The target is a YkuD domain-containing protein.

Target sequence: MGEIAGELMTLFADGFLRRLHVARTRRRLAAGRPVRVPCSARSDRPGWQRAYVNGRLHITPGAAVVGFGSRVVGHNELAAGGSFHEPEPDTWYSQDWAATTYRPPGGGLPVHLQVDSRYLPLVQAALTDPGPFGKADPTGFGIRPGCVRLVSRE

Starting minibinder sequence: LRPIIRRLKRFLRRLRRRFPQFSSFVDELFAILDDPELDDLEQIEDFQWNFDMFLANPEAYADN

Predicted starting complex, target first:
């Protein structure tokens, strides 16, 4: 397995493609265009899977909801304007990703999210401030201590 | 970006051949690279995320 995986590690090693995608995603959001961000999610909410499912977040500027879509479970919605809380204990991954727990407004059951750490500010902005997202907004993303755990590889 | 996607598909064929127990996962990765709603860069990024999750715990992706 390691020898086969090593071929792809070289292709992705310096993170250039990811930086390119993040930069393009920021530009598209600033232009008012919808974007998709890779994300794994789980929840006890009706219609969600209780185990983590790999999918994508669908972010539309100005919208009151963020979508989560996967080939396994189809499409789910997350109302914006909620809050971020301490993530579940990390028992699974050693990659550079962020984990967080999102509680939608209205006191419903939470959704647990995992994303590449470079995308987390965009995701938090979309779920925290659903107003004019991306209008000349330089970097208004806030992360409260204890609400996000970053996992780094050595 | 098309050359990178061709390289990823070639890798997937080797992965399936060497480790047939991951064939269902390989099919999911091919579906990402052929997803008409994703452009080339999105396909590569989605591939990378799913493959990172696989490398962290390959046993979760093994066929029964």
């Amino acid at each position: 397995m390691g020898e086969i995986a090593g071929e792809l590690m070289t292709l992705f090693a310096d993170g250039f493609l990811r930086r390119l995608h993040v930069a393009r995603t920021r530009r598209r959001l600033a232009a008012g265009r919808p974007v998709r961000v890779p994300c794994s999610a789980r929840s006890d909410r009706p219609g969600w899977q209780r185990a983590y499912v790999n999918g994508r977040l669908h972010i539309t500027p100005g919208a009151a909801v963020v979508g989560f879509g996967s080939r396994v479970v189809g499409h789910n919605e997350l109302a914006a304007g909620g809050s971020f809380h301490e993530p579940e204990p990390d028992t699974w991954y050693s990659q550079d990703w962020a984990a967080t727990t999102y509680r939608p407004p209205g006191g419903g059951l939470p959704v647990h999210l995992q994303v590449d750490s470079r995308y987390l500010p965009l995701v938090q902005a979309a779920l925290t401030d659903p107003g004019p997202f991306g209008k000349a907004d330089p970097t208004g993303f806030g992360i409260r201590p204890g609400c996000v755990r970053l996992v780094s590889r050595e | 970006l098309r050359p990178i996607i061709r390289r990823l598909k070639r890798f997937l064929r080797r992965l399936r051949r060497r480790f047939p127990q991951f064939s269902s996962f390989v099919d999911e990765l091919f579906a990402i690279l052929d997803d008409p709603e994703l452009d080339d860069l999105e396909q590569i990024e989605d591939f990378q995320w799913n493959f990172d999750m696989f490398l962290a715990n390959p046993e979760a992706y093994a066929d029964n």

All structures and binding outcomes described here are computed predictions, and none comes from an experiment.

With arginine in place of the binder's Glu42, binding is expected to fall sharply relative to the starting design, which remains the incumbent. Glu42, in helix 3, forms a salt bridge with the target's Arg36. The mutant cannot be placed reliably on the target, so its contacts are unknown, but repulsion between the two arginines is a likely cause.

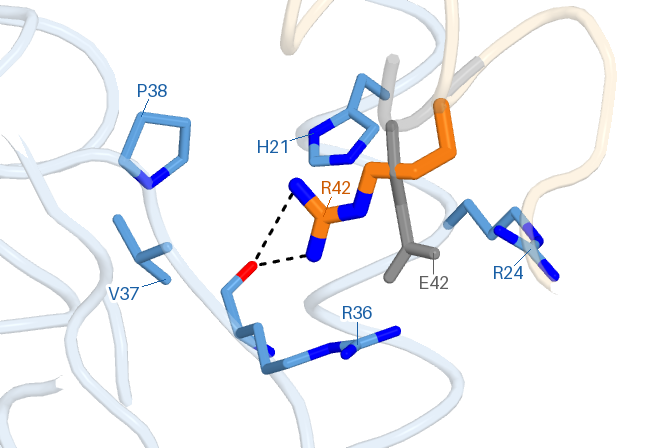
Arginine (orange) in place of Glu42 (gray), with the target's His21, Arg24, Arg36 and Pro38 (blue). Dashes in these pictures mark polar contacts in a single prediction; the discussion ignores those that don't recur across predictions.

The binder bearing glutamate in place of Leu41 is predicted to perform like the incumbent, and the edit is not kept. In helix 3, Leu41 rests against the target's Leu20, His21 and Arg24. Glutamate gives up Leu20, retains the other two and forms a salt bridge with Arg24, so the new charge pair may offset the lost hydrophobic contact.

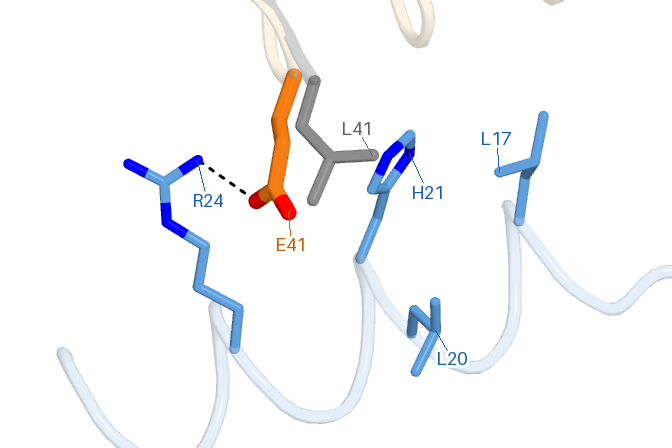
Glutamate in place of Leu41, with the target's Leu17, Leu20, His21 and Arg24.

Leucine in place of the binder's Gln48 is probably a neutral edit for predicted binding, so the incumbent stands. This helix 3 glutamine lies against the target's Phe12 and Arg18, whereas leucine meets only Phe12. Other contacts shift and may compensate: the binder's Glu45, for example, leaves the target's Pro38 but gains a hydrogen bond to the target backbone at Arg18.

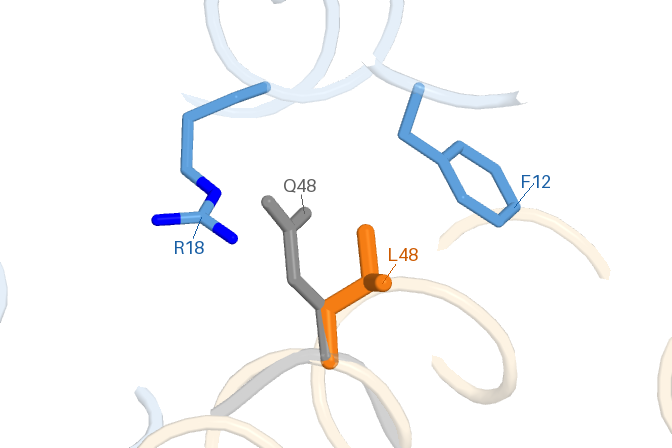
Leucine in place of Gln48, with the target's Phe12 and Arg18.

The mutant with histidine in place of Asn50 is predicted to associate far less readily than the incumbent and is discarded. Asn50, in helix 3, hydrogen-bonds to the target's Asn54. No dependable model of the mutant complex emerges, but the larger imidazole ring may be unable to fit where the small amide makes its bond.

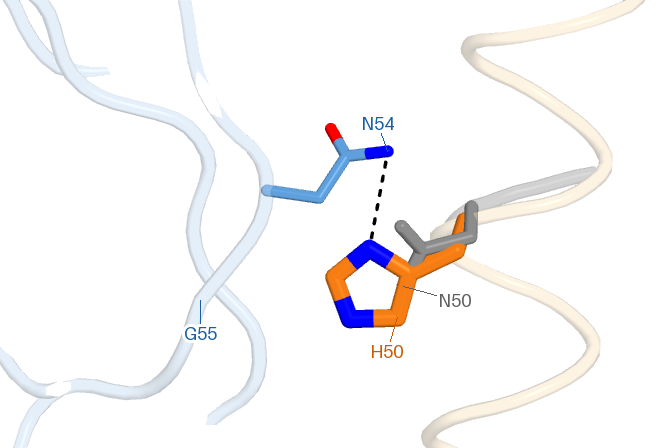
Histidine in place of Asn50, with the target's Asn54 and Gly55.

With tyrosine in place of the binder's Leu1, binding is expected to stay level, and the incumbent is retained. Leu1, in the loop at the start of the chain, only grazes the target's Leu17, and tyrosine finds no lasting partner. A salt bridge appears between the binder's Arg18 and the target's Glu3 without evident benefit. Position 1 seems peripheral to the interface.

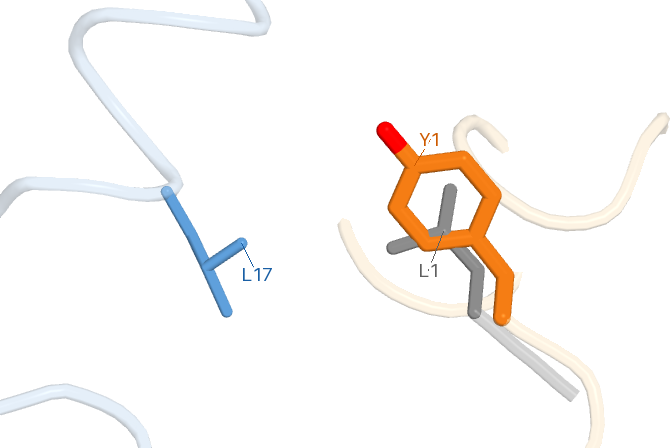
Tyrosine in place of Leu1, with the target's Leu17.

The binder bearing tyrosine in place of Phe22 is predicted to match the incumbent and does not replace it. Either ring at this loop position lies against the target's Met1. The added hydroxyl makes no new bond to the target, which suggests that the shared aromatic ring supplies the contact.

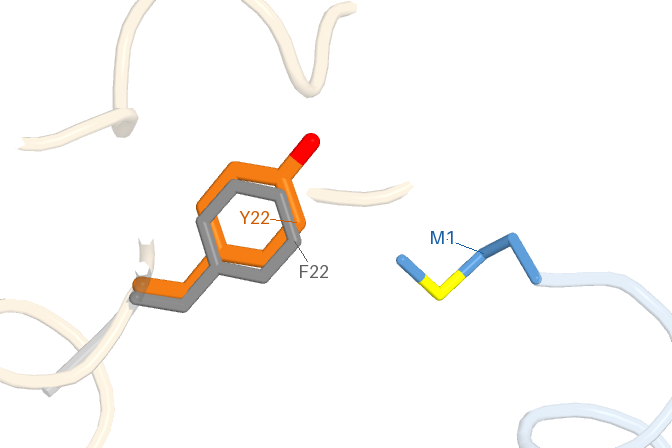
Tyrosine in place of Phe22, with the target's Met1.

Phenylalanine in place of Met53 gives what is predicted to be a much worse binder, and the edit is dropped. Met53, in helix 3, nestles against the target's Asn54 and Trp97. Phenylalanine instead meets the target's Ser40, Trp92 and Gln114, while the binder's Tyr61 loses its hydrogen bond to the target's Asn54. The rigid ring may fit poorly where a flexible chain can settle, even though neighboring binder residues gain contacts.

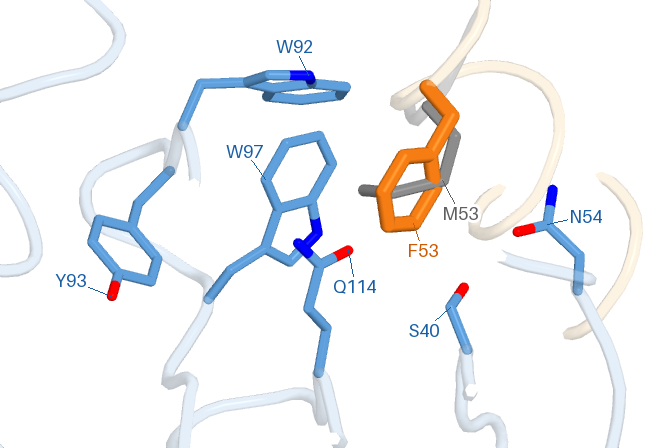
Phenylalanine in place of Met53, with the target's Ser40, Asn54, Trp92, Trp97 and Gln114.

The mutant with valine in place of Trp49 is expected to associate far less readily than the incumbent, so tryptophan stays. From helix 3, Trp49 spreads across the target's Pro38, Cys39, Trp97, Gln114, Val115 and Asp116 and hydrogen-bonds to its Ser40. How the mutant would sit on the target is uncertain. Valine is presumably too small to cover this surface, and its side chain cannot make a hydrogen bond.

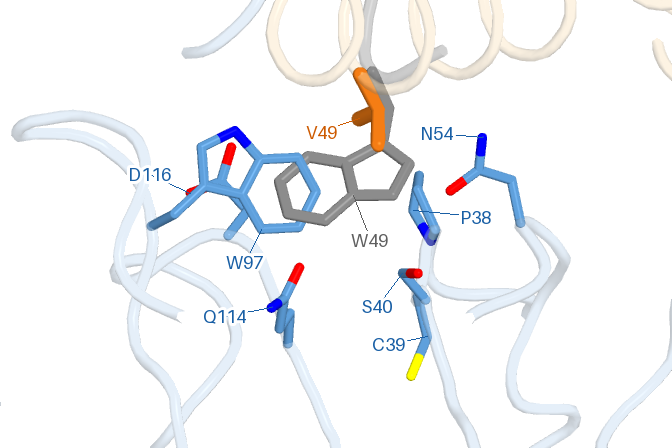
Valine in place of Trp49, with the target's Pro38, Cys39, Ser40, Trp97, Gln114 and Asp116.

With arginine in place of the binder's Asn57, binding is expected to remain about that of the incumbent, which is kept. Asn57 lies in a loop and has no persistent contact with the target. The longer arginine reaches the target's Trp92, but this extra contact appears to add little.

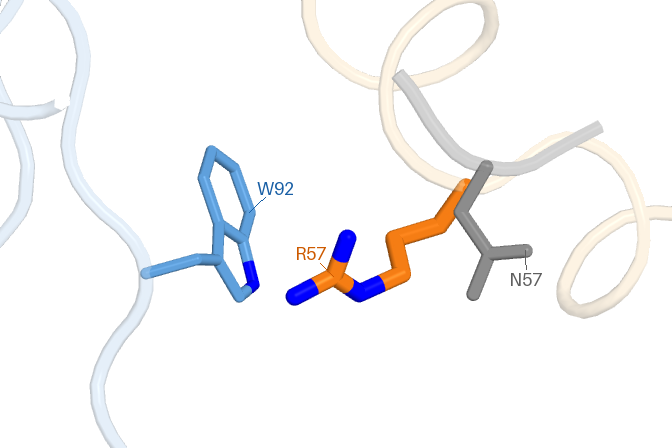
Arginine in place of Asn57, with the target's Trp92.

The binder bearing aspartate in place of Glu42 is predicted to outperform the incumbent and succeeds it. The shorter acid trades the salt bridge to the target's Arg36 for one to its Arg24, plus a hydrogen bond to its His21. The binder's Glu37 also loses a backbone hydrogen bond to the target's Arg36. Aspartate keeps the negative charge that arginine reversed, and seems to place it more favorably, against the target's helix.

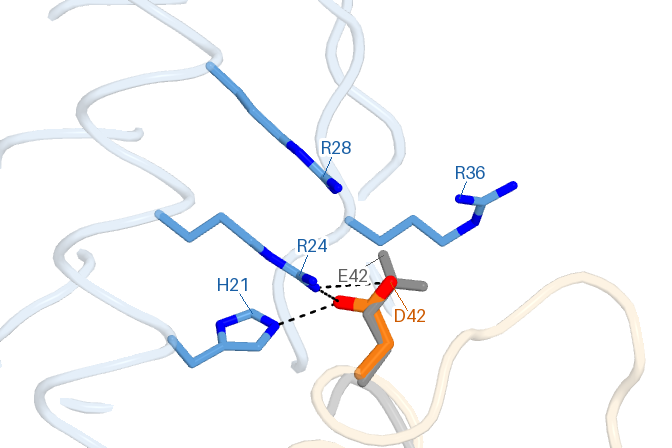
Aspartate in place of Glu42, with the target's His21, Arg24, Arg28 and Arg36.

Threonine in place of Leu41, made in the incumbent that now carries Asp42, is predicted to be roughly neutral and is not adopted. Threonine still touches the target's His21 and Arg24 but not its Leu20, and the binder's Asp35 loses a salt bridge to the target's Arg56. As with glutamate here, losing the Leu20 contact appears tolerable.

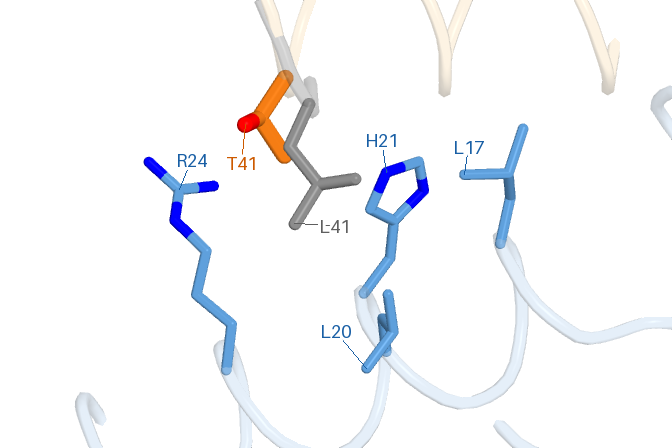
Threonine in place of Leu41, with the target's Leu17, Leu20, His21 and Arg24.

The mutant with glutamate in place of Asp46 is predicted to associate more readily than the incumbent, and Glu46 is carried forward with Asp42. Both acids at this helix 3 position lie against the target's Arg56 and form a salt bridge with it. The extra methylene may ease the geometry of that pair, and a new salt bridge between the binder's Asp39 and the target's Arg28 may also help.

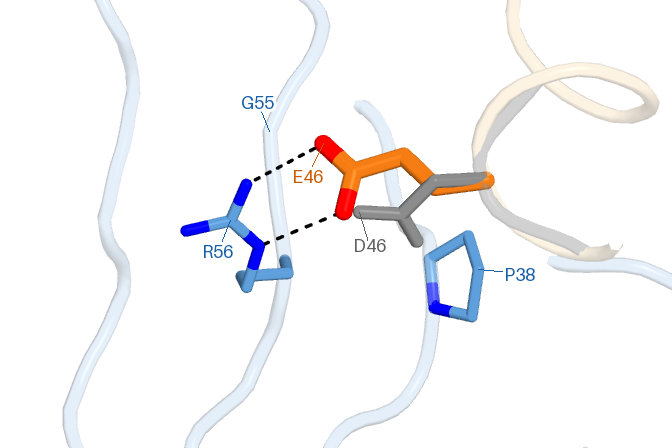
Glutamate in place of Asp46, with the target's Pro38, Gly55 and Arg56.

With glutamine in place of the binder's Leu41, binding is expected to drop far below the incumbent's, so leucine stays. Glutamine loses the target's Leu20, keeps its His21 and Arg24, and adds a hydrogen bond to His21. The binder's Asp35 and Leu38 both lose contact with the target's Arg56. Threonine shared some of these losses without penalty in an earlier incumbent, so the contacts do not fully explain the size of the drop.

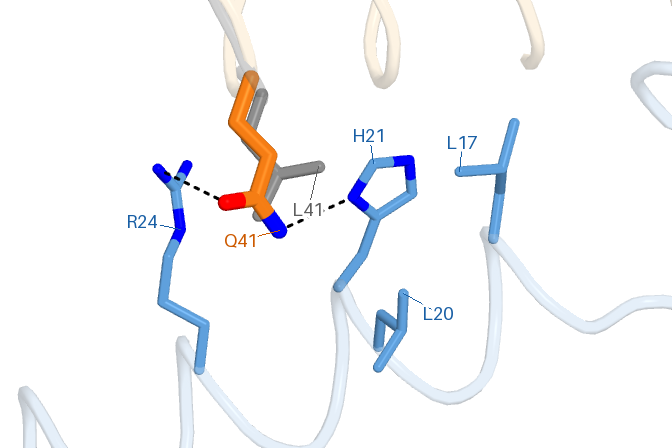
Glutamine in place of Leu41, with the target's Leu17, Leu20, His21 and Arg24.

The binder bearing tyrosine in place of Asp42 is predicted to underperform the incumbent and is set aside. Tyrosine leans on the target's Arg24 and Arg36 but forfeits aspartate's salt bridge to Arg24 and hydrogen bond to His21. The binder's Asp35 and Leu38 again part from the target's Arg56. An uncharged ring seems a poor substitute for an acid on this arginine-rich surface.

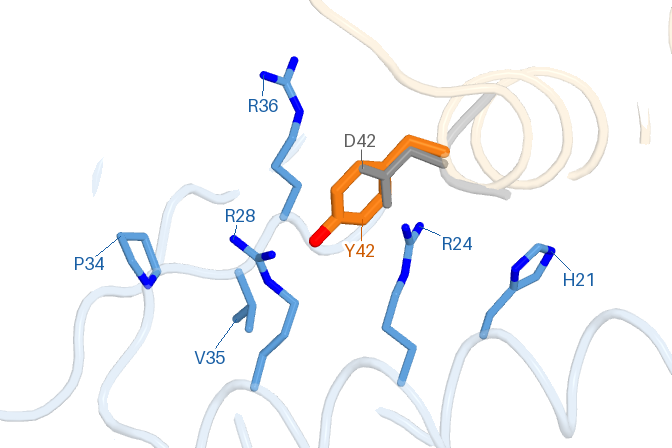
Tyrosine in place of Asp42, with the target's His21, Arg24, Arg28 and Arg36.

Arginine in place of Met53 gives a better binder by prediction, and this mutant becomes the incumbent. Arginine gives up methionine's contact with the target's Asn54, stays against its Trp97 and hydrogen-bonds to its Ser40 and Gln114. The binder's Ala56 also meets the target's Trp92, though it did so in the phenylalanine mutant too. The likelier advantage is a flexible chain that preserves the Trp97 contact while bringing a polar tip to polar partners.

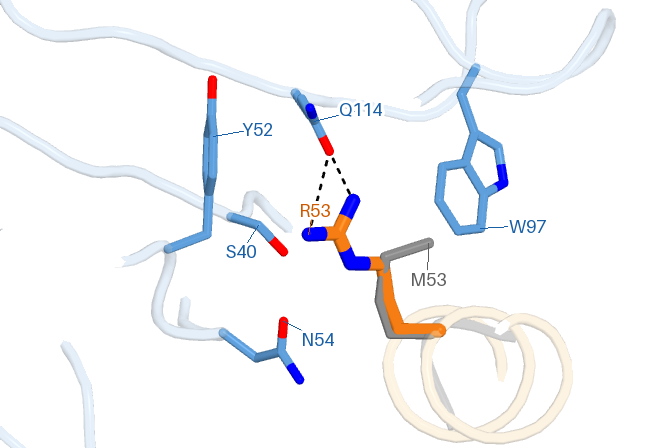
Arginine in place of Met53, with the target's Ser40, Asn54, Trp97 and Gln114.

The mutant with glycine in place of Leu41 is expected to associate less readily than the incumbent and is not kept. Lacking a side chain, glycine loses the target's Leu20 and only brushes its His21 and Arg24. The binder's Asp42 gains a salt bridge to the target's Arg28 but loses its hydrogen bond to His21. Reduced packing and glycine's low helix propensity may both contribute.

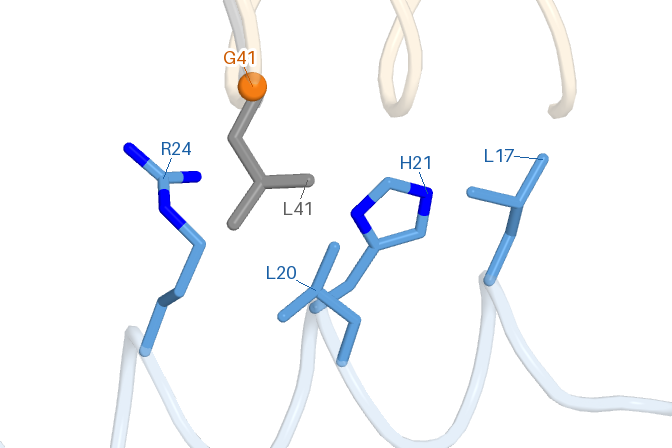
Glycine in place of Leu41, with the target's Leu17, Leu20, His21 and Arg24.

The best design overall carries aspartate in place of Glu42, glutamate in place of Asp46 and arginine in place of Met53. It is predicted to bind far better than the starting design, and its interface is modelled with confidence.

Final sequence: LRPIIRRLKRFLRRLRRRFPQFSSFVDELFAILDDPELDDLDQIEEFQWNFDRFLANPEAYADN

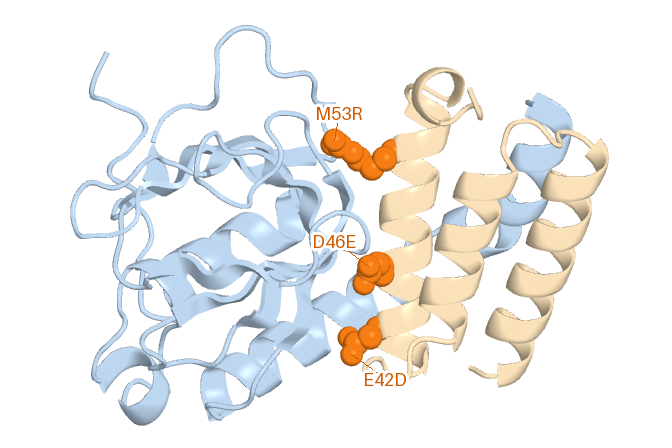
The final complex, with the target pale blue, the binder pale orange and the binder's Asp42, Glu46 and Arg53 side chains as orange spheres.

The predictions favor a binder whose helix 3 carries the center of the interface. Position 49 suits a large aromatic side chain, with tryptophan covering the target around Pro38 and Trp97. Position 50 suits a small amide that hydrogen-bonds to the target's Asn54. Position 53 suits a long, flexible side chain, and arginine, which bonds to the target's Ser40 and Gln114, is the best of those tried. Acids are favored opposite the target's arginines: aspartate at position 42 for Arg24 and nearby His21, and glutamate at position 46 for Arg56. The binder's Ile4, Leu8, Phe11 and Phe47 cover a hydrophobic patch that includes the target's Leu8, Leu11 and Phe12, although no mutant tests them.

The predictions disfavor arginine or tyrosine at binder position 42, valine at 49, histidine at 50 and phenylalanine at 53. At position 41, glutamate and threonine are tolerated in the designs tested, but glutamine and glycine are disfavored and nothing tried improves on leucine. The edits tried at positions 1, 22, 48 and 57 leave predicted binding about the same.